The target was the Mth938-like domain-containing protein.

Target sequence: MADSEPRAPAAGVPQVIQSYGGGGFRVAGQRHKGSLILHPRRAEPWPVAAGSDISLESLKGLLARDNAVEMLLVGCGPRFLAPPKDIAQAVRAAGAGLEWMTTAAACRTWNLLLVDERAVIAALIAVE

Starting nanobody, numbered sequentially: QVQLVETGGGLVQAGGSLRLSCAASGNISSIADFGWFRQAPGKQRELVAAIIGTGFTLYADSVKGRFTISRDNTKGSVYLQMNSLKPEDTAVYYCAALGDGSTSFLNGYWGRGTQVTVSS

Predicted structure:
Amino acid sequence: MADSEPRAPAAGVPQVIQSYGGGGFRVAGQRHKGSLILHPRRAEPWPVAAGSDISLESLKGLLARDNAVEMLLVGCGPRFLAPPKDIAQAVRAAGAGLEWMTTAAACRTWNLLLVDERAVIAALIAVE
Amino acid sequence: QVQLVETGGGLVQAGGSLRLSCAASGNISSIADFGWFRQAPGKQRELVAAIIGTGFTLYADSVKGRFTISRDNTKGSVYLQMNSLKPEDTAVYYCAALGDGSTSFLNGYWGRGTQVTVSS
Repeated sequence: MADSEPRAPAAGVPQVIQSYGGGGFRVAGQRHKGSLILHPRRAEPWPVAAGSDISLESLKGLLARDNAVEMLLVGCGPRFLAPPKDIAQAVRAAGAGLEWMTTAAACRTWNLLLVDERAVIAALIAVE
Repeated sequence: QVQLVETGGGLVQAGGSLRLSCAASGNISSIADFGWFRQAPGKQRELVAAIIGTGFTLYADSVKGRFTISRDNTKGSVYLQMNSLKPEDTAVYYCAALGDGSTSFLNGYWGRGTQVTVSS
């Protein structure tokens, strides 16, 4: 029945990360396979398999939209890899902060930031 | 298993400073993050500051510019330097630690707390 369909994620619950691993995430009671973009009240797939594959092209849509993002939080995989200079420059040019860390650290950071309802977006590489 | 012990609390005049210390013992190599939380009378426990993984720090808005979290990875210690203290900073301050596999400090390790009292 159409009246039993859930509301769109943008009007939904806070996207609290409950667990990560096994190539995905559990967020707000839902499983997500693969890498993930989190907004405070919705999630979307991020088709980037590994931290070494993260490119400005894979992220720039988050910056060029009317998201008004204050911070882009990147979980770059199981081990830290330095952010490419072009990504750091583009985020600064958009007037946002960049935080770049392992996926595990990013998940913990996201949950802390989510309580404050800040204009933050997370891009998280899935880990095993 | 990790144990956390806070020290450095006490009574201080408004405008003064205190430095809290938290010593971790046990399996300290498993600790990824530290946090300081506080609970004032009649209020819920709230985050004060956290230091995550590679040194990312996060502060509650009420303490930004006045408090600084730091850690000594060789000792398994975390510190909170509290400057320009106000009566509203009066609370029990708790140290918390979190391992890499968890997503919330609520499920982490906690100290017993240290009282900070700021007189007007």

All structures and effects on binding were computed with a model, and none was measured.

The first mutant combined A to V at position 50 and I to Y at position 52, in CDR2, with S to E at position 102, in CDR3. Its predicted affinity was far lower than that of the starting design, which remained the template. Originally, I52 rested against target A105, A50 grazed target L112, and S102 grazed target Y20 and R108. The mutant could not be placed reliably, so crowding by the larger side chains was only a possible explanation.

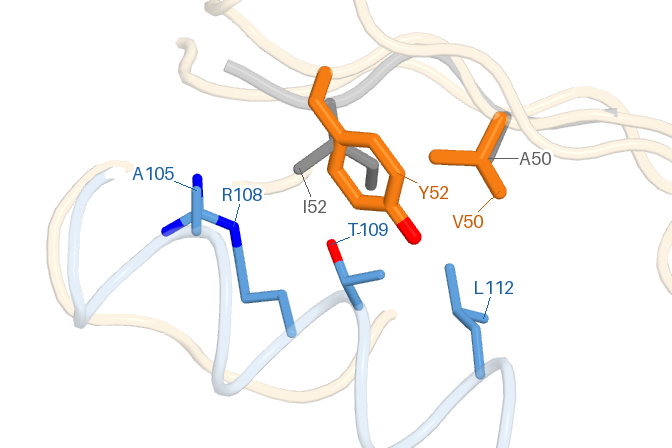
I to Y at position 52 and A to V at position 50, overlaid on the earlier pose, with old side chains gray, new ones orange, and target A105, R108, T109 and L112 blue. Throughout, dashed lines are the polar contacts of just the one model drawn; only those that persist from model to model count as bonds in the text.

Changing D to E at position 100, in CDR3, left predicted affinity about level. The longer acid kept a backbone hydrogen bond to target Y20 but lost the salt bridge and backbone hydrogen bond to target R108. Those links seemed dispensable in this setting, and the template stayed.

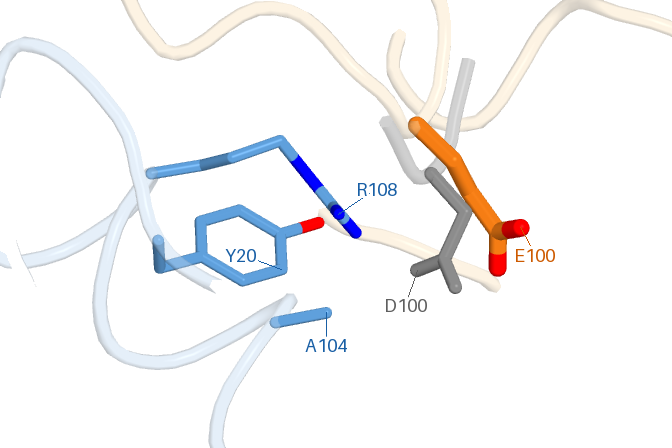
D to E at position 100, with target Y20, A104 and R108.

T to S at position 54, in CDR2, scored about the same and was not adopted. Neither side chain touched the target steadily, so removing a methyl group probably mattered little.

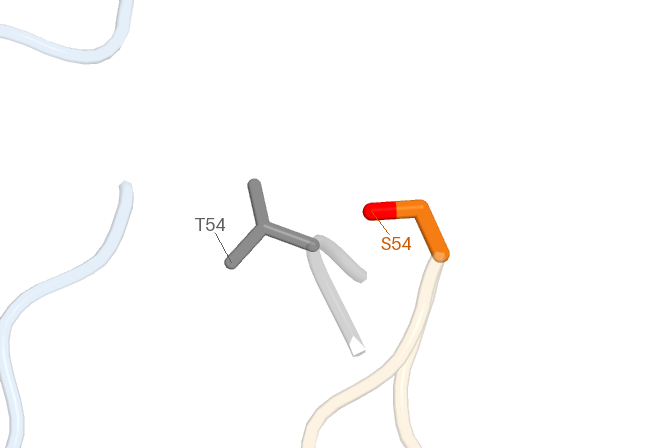
T to S at position 54, with no target residue near enough to draw.

With G to L at position 101, in CDR3, the mutant came out behind in the prediction. Glycine had only brushed target Y20, whereas leucine lay against target I17, Q18, S19, Y20 and C107. However, the pose shifted: binder F105 reached target V115, but binder L98 left target R108, and the backbone of binder D100 lost its hydrogen bonds to target Y20 and R108. The added packing apparently did not repay that disruption.

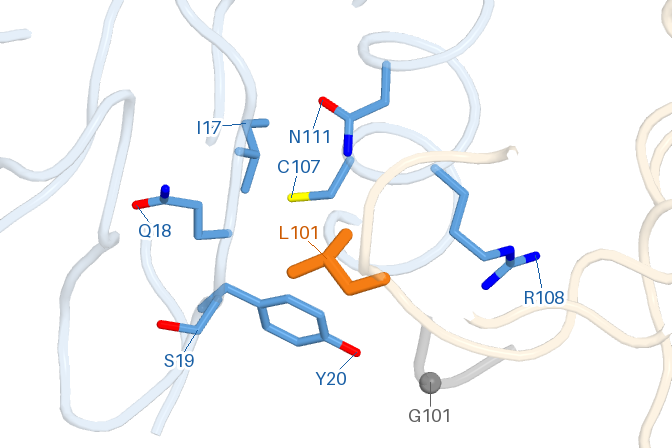
G to L at position 101, with the old binder overlaid on the new pose beside target I17 to Y20 and C107.

The next mutant carried A to E at position 32, in CDR1, with G to Q at position 99 and T to W at position 103, in CDR3. It was far inferior by the score. E32 gained a salt bridge to target R108, while Q99 made no stable contact. W103 packed along target Q18 to Y20, but lacked threonine's hydrogen bonds to the backbone of target I17 and Q18. Binder D100 also lost its backbone bonds. Trading precise polar contacts for bulk may have hurt, although no mutation was tested alone.

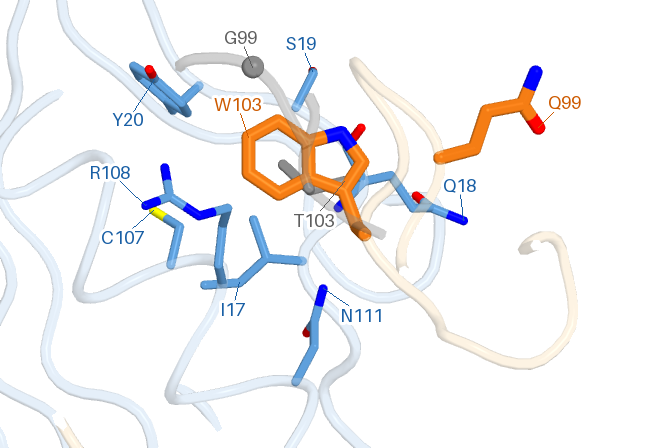
T to W at position 103 and G to Q at position 99, with target I17 to Y20, R108 and N111.

L to K at position 58, D to E at position 100 and G to R at position 101 were together predicted to boost binding, and this mutant became the template. In CDR2, K58 preserved leucine's packing against target L112 and L113 and added a salt bridge to target D116. Lysine suits such a site, having a hydrocarbon stem and a charged tip. E100 held the backbone bonds to target Y20 and R108 and, though lacking aspartate's salt bridge, leaned on target A104. R101 merely grazed target Y20. The gain could not be assigned to any one mutation.

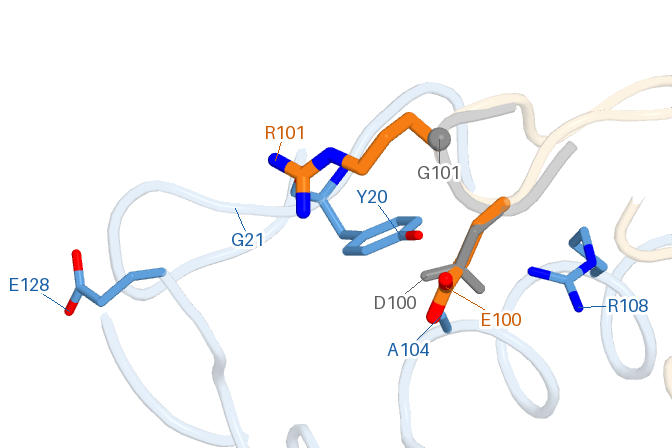
D to E at position 100 and G to R at position 101, with target Y20, G21, A104, R108 and E128.

Within CDR3, E to Y at position 100, S to P at position 102 and F to Y at position 105 put the mutant far behind in the prediction. In the template, E100 had bonded to the target through its backbone, S102 had skimmed target R108, and F105 had rested on target L112. No dependable pose emerged to show what changed, though proline might have distorted the loop.

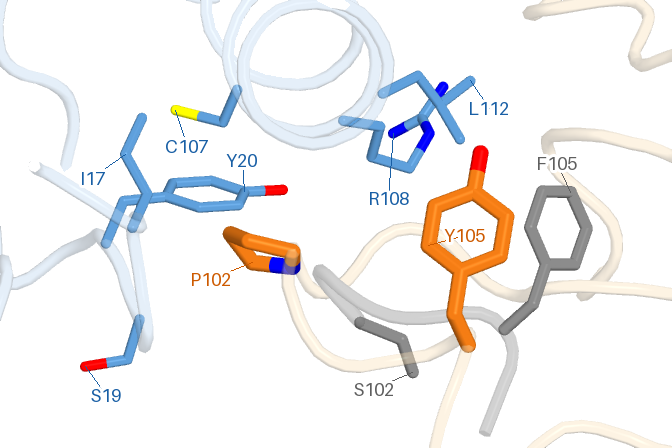
S to P at position 102 and F to Y at position 105, overlaid on the earlier pose near target Y20, R108 and L112.

Predicted affinity was higher after S to L at position 104, in CDR3. Serine had made no lasting contact, while leucine reached target V16 and N111. As the only mutation, it earned the credit, probably by burying nonpolar surface without displacing its neighbors. It was carried forward.

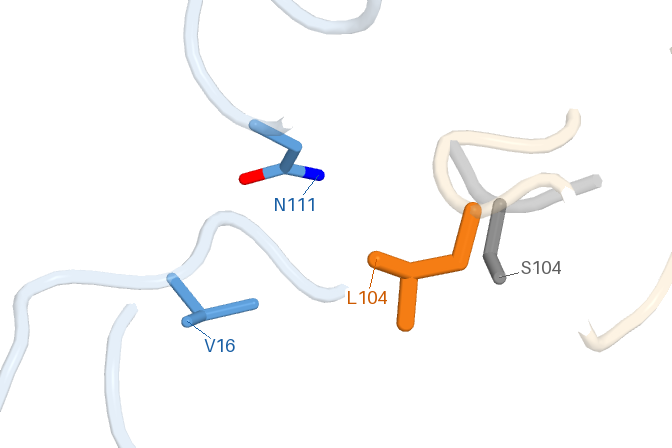
S to L at position 104, with target V16 and N111.

Reverting E to D at position 100 was predicted to diminish binding, so glutamate stayed. The shorter residue lost the backbone bonds to target Y20 and R108 and the packing on target A104, and contacts elsewhere rearranged. Since the two acids had been about equal in the starting design, the preference seemingly depended on the mutations acquired since.

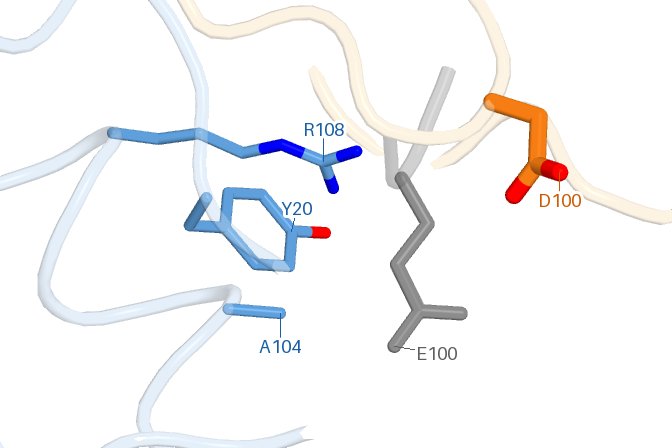
E to D at position 100, with target Y20, A104 and R108.

On this template, T to S at position 54 made no appreciable difference to the score. Serine came just within reach of target M101, which threonine had not steadily touched, and the mutation was left out.

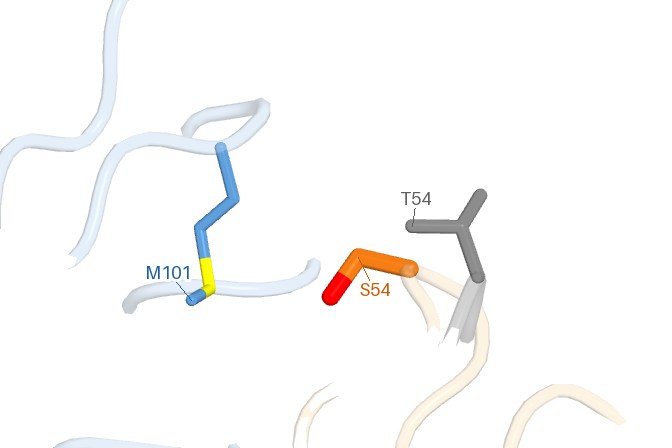
T to S at position 54, with target M101.

Combining T to S at position 54 with G to E at position 99 and F to P at position 105 gave lower predicted affinity. E99, like glycine, only brushed target R108. Proline gave up the aromatic ring's contact with target L112, and neighboring binder L104 came away from target V16 and N111. Because S54 alone had been neutral, the CDR3 mutations were the likelier cause.

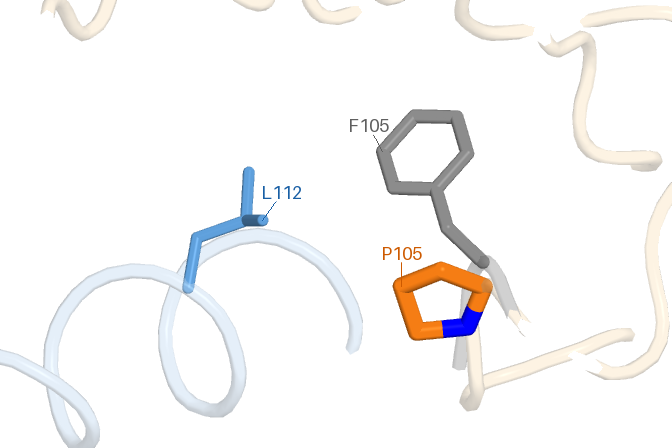
F to P at position 105, with target L112.

A CDR3 mutant with L to I at position 98, E to P at position 100 and R to K at position 101 was inferior by the score. I98 still lay against target R108, and P100 kept the backbone bonds but not the contact with target A104. In this template, R101 packed against target Y20 and hydrogen-bonded to its backbone, whereas lysine hardly reached it. Binder L104 also lost target V16. Any of these losses could have contributed.

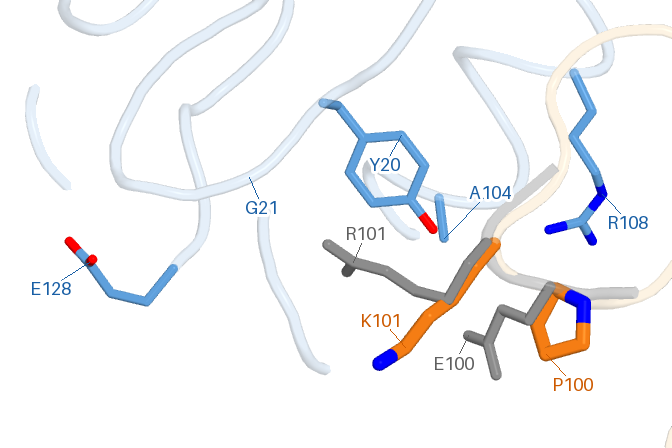
E to P at position 100 and R to K at position 101, with target Y20, G21, A104, R108 and E128.

R to Y at position 101, S to T at position 102 and L to N at position 104 were predicted to diminish binding sharply. Tyrosine did not reproduce arginine's hold on target Y20, and T102 remained peripheral. Polar N104 lost leucine's contacts with target V16 and N111, while binder T103 stopped packing against target I17 and Q18. This stretch of CDR3 appeared to have loosened, and the template was retained.

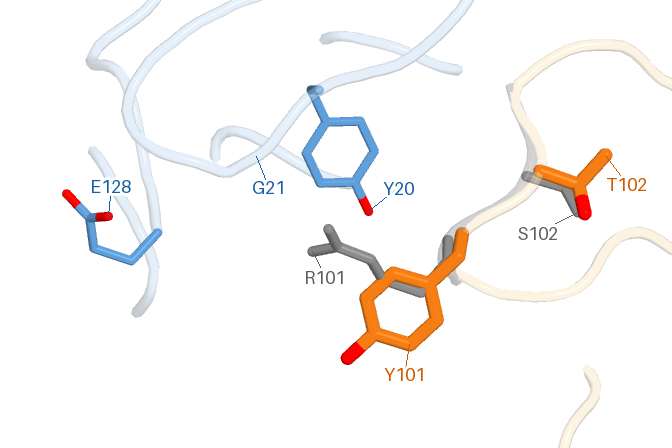
R to Y at position 101 and S to T at position 102, with target Y20, G21 and E128.

A CDR2 mutant with G to S at position 53, T to S at position 54 and T to I at position 57 came out ahead in the prediction and became the template. S53 hydrogen-bonded to target R108, which glycine had only grazed, and S54 now settled against target M101. Position 57 still made no steady contact. Nearby, binder A50 and F56 gained packing on target L112 and L113, respectively. The new hydrogen bond was a plausible contributor, given that S54 alone had been neutral, but it was not isolated.

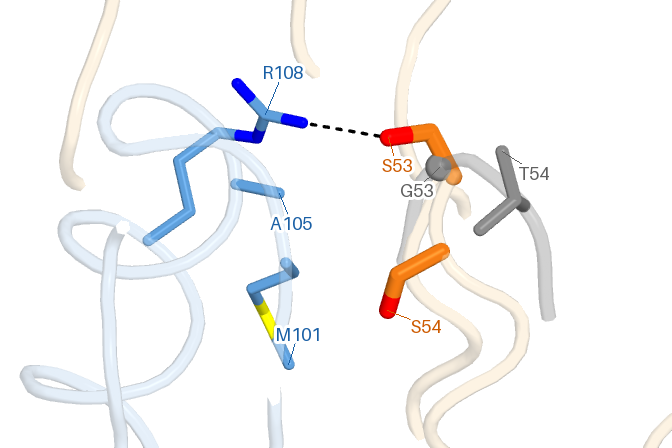
G to S at position 53 and T to S at position 54, with target M101, A105 and R108.

After S to T at position 102, predicted affinity was essentially unchanged. Both residues only skimmed target R108, and binder A50 lost its packing on target L112 at little apparent cost. Serine was kept.

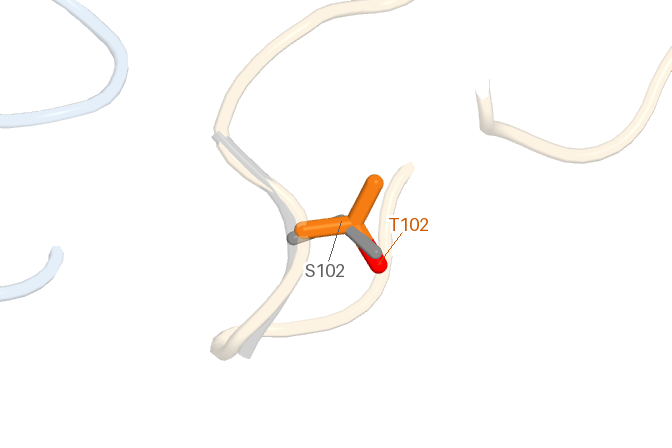
S to T at position 102, with no target residue near enough to draw.

The best design overall therefore carried S53, S54, I57, K58, E100, R101 and L104. Its predicted affinity was far higher than that of the starting nanobody, and its interface was modelled with confidence.

Final sequence: QVQLVETGGGLVQAGGSLRLSCAASGNISSIADFGWFRQAPGKQRELVAAIISSGFIKYADSVKGRFTISRDNTKGSVYLQMNSLKPEDTAVYYCAALGERSTLFLNGYWGRGTQVTVSS

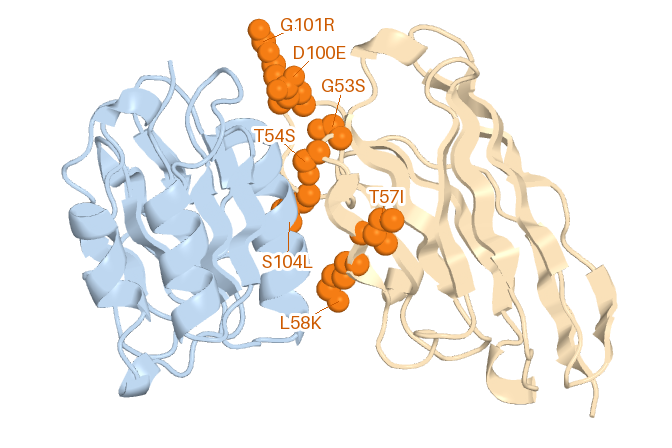
The whole final complex, with the target pale blue, the binder pale orange and the mutated side chains as orange spheres.

The predictions favored a binder that gripped the target helix bearing R108 and L112. Target R108 was met by an acid at binder position 33, a small hydrogen-bonding residue at 53, an aliphatic side chain at 98 and the backbone of 100, where glutamate was preferred to aspartate in the later template. Target L112 was surrounded by nonpolar binder A50, I52 and F105, along with K58, whose charge reached target D116. Aromatic binder F56 covered target E99, T109 and L113. Beside the helix, the favored arrangement had binder T103 bonding to the backbone of target I17 and Q18, and a leucine at 104 against target V16 and N111.

The predictions disfavored leucine at binder position 101, despite its added packing. They also went against combinations that enlarged positions 50 and 52, put tryptophan at 103 or asparagine at 104, or introduced proline into CDR3, although those mutations were never assessed singly.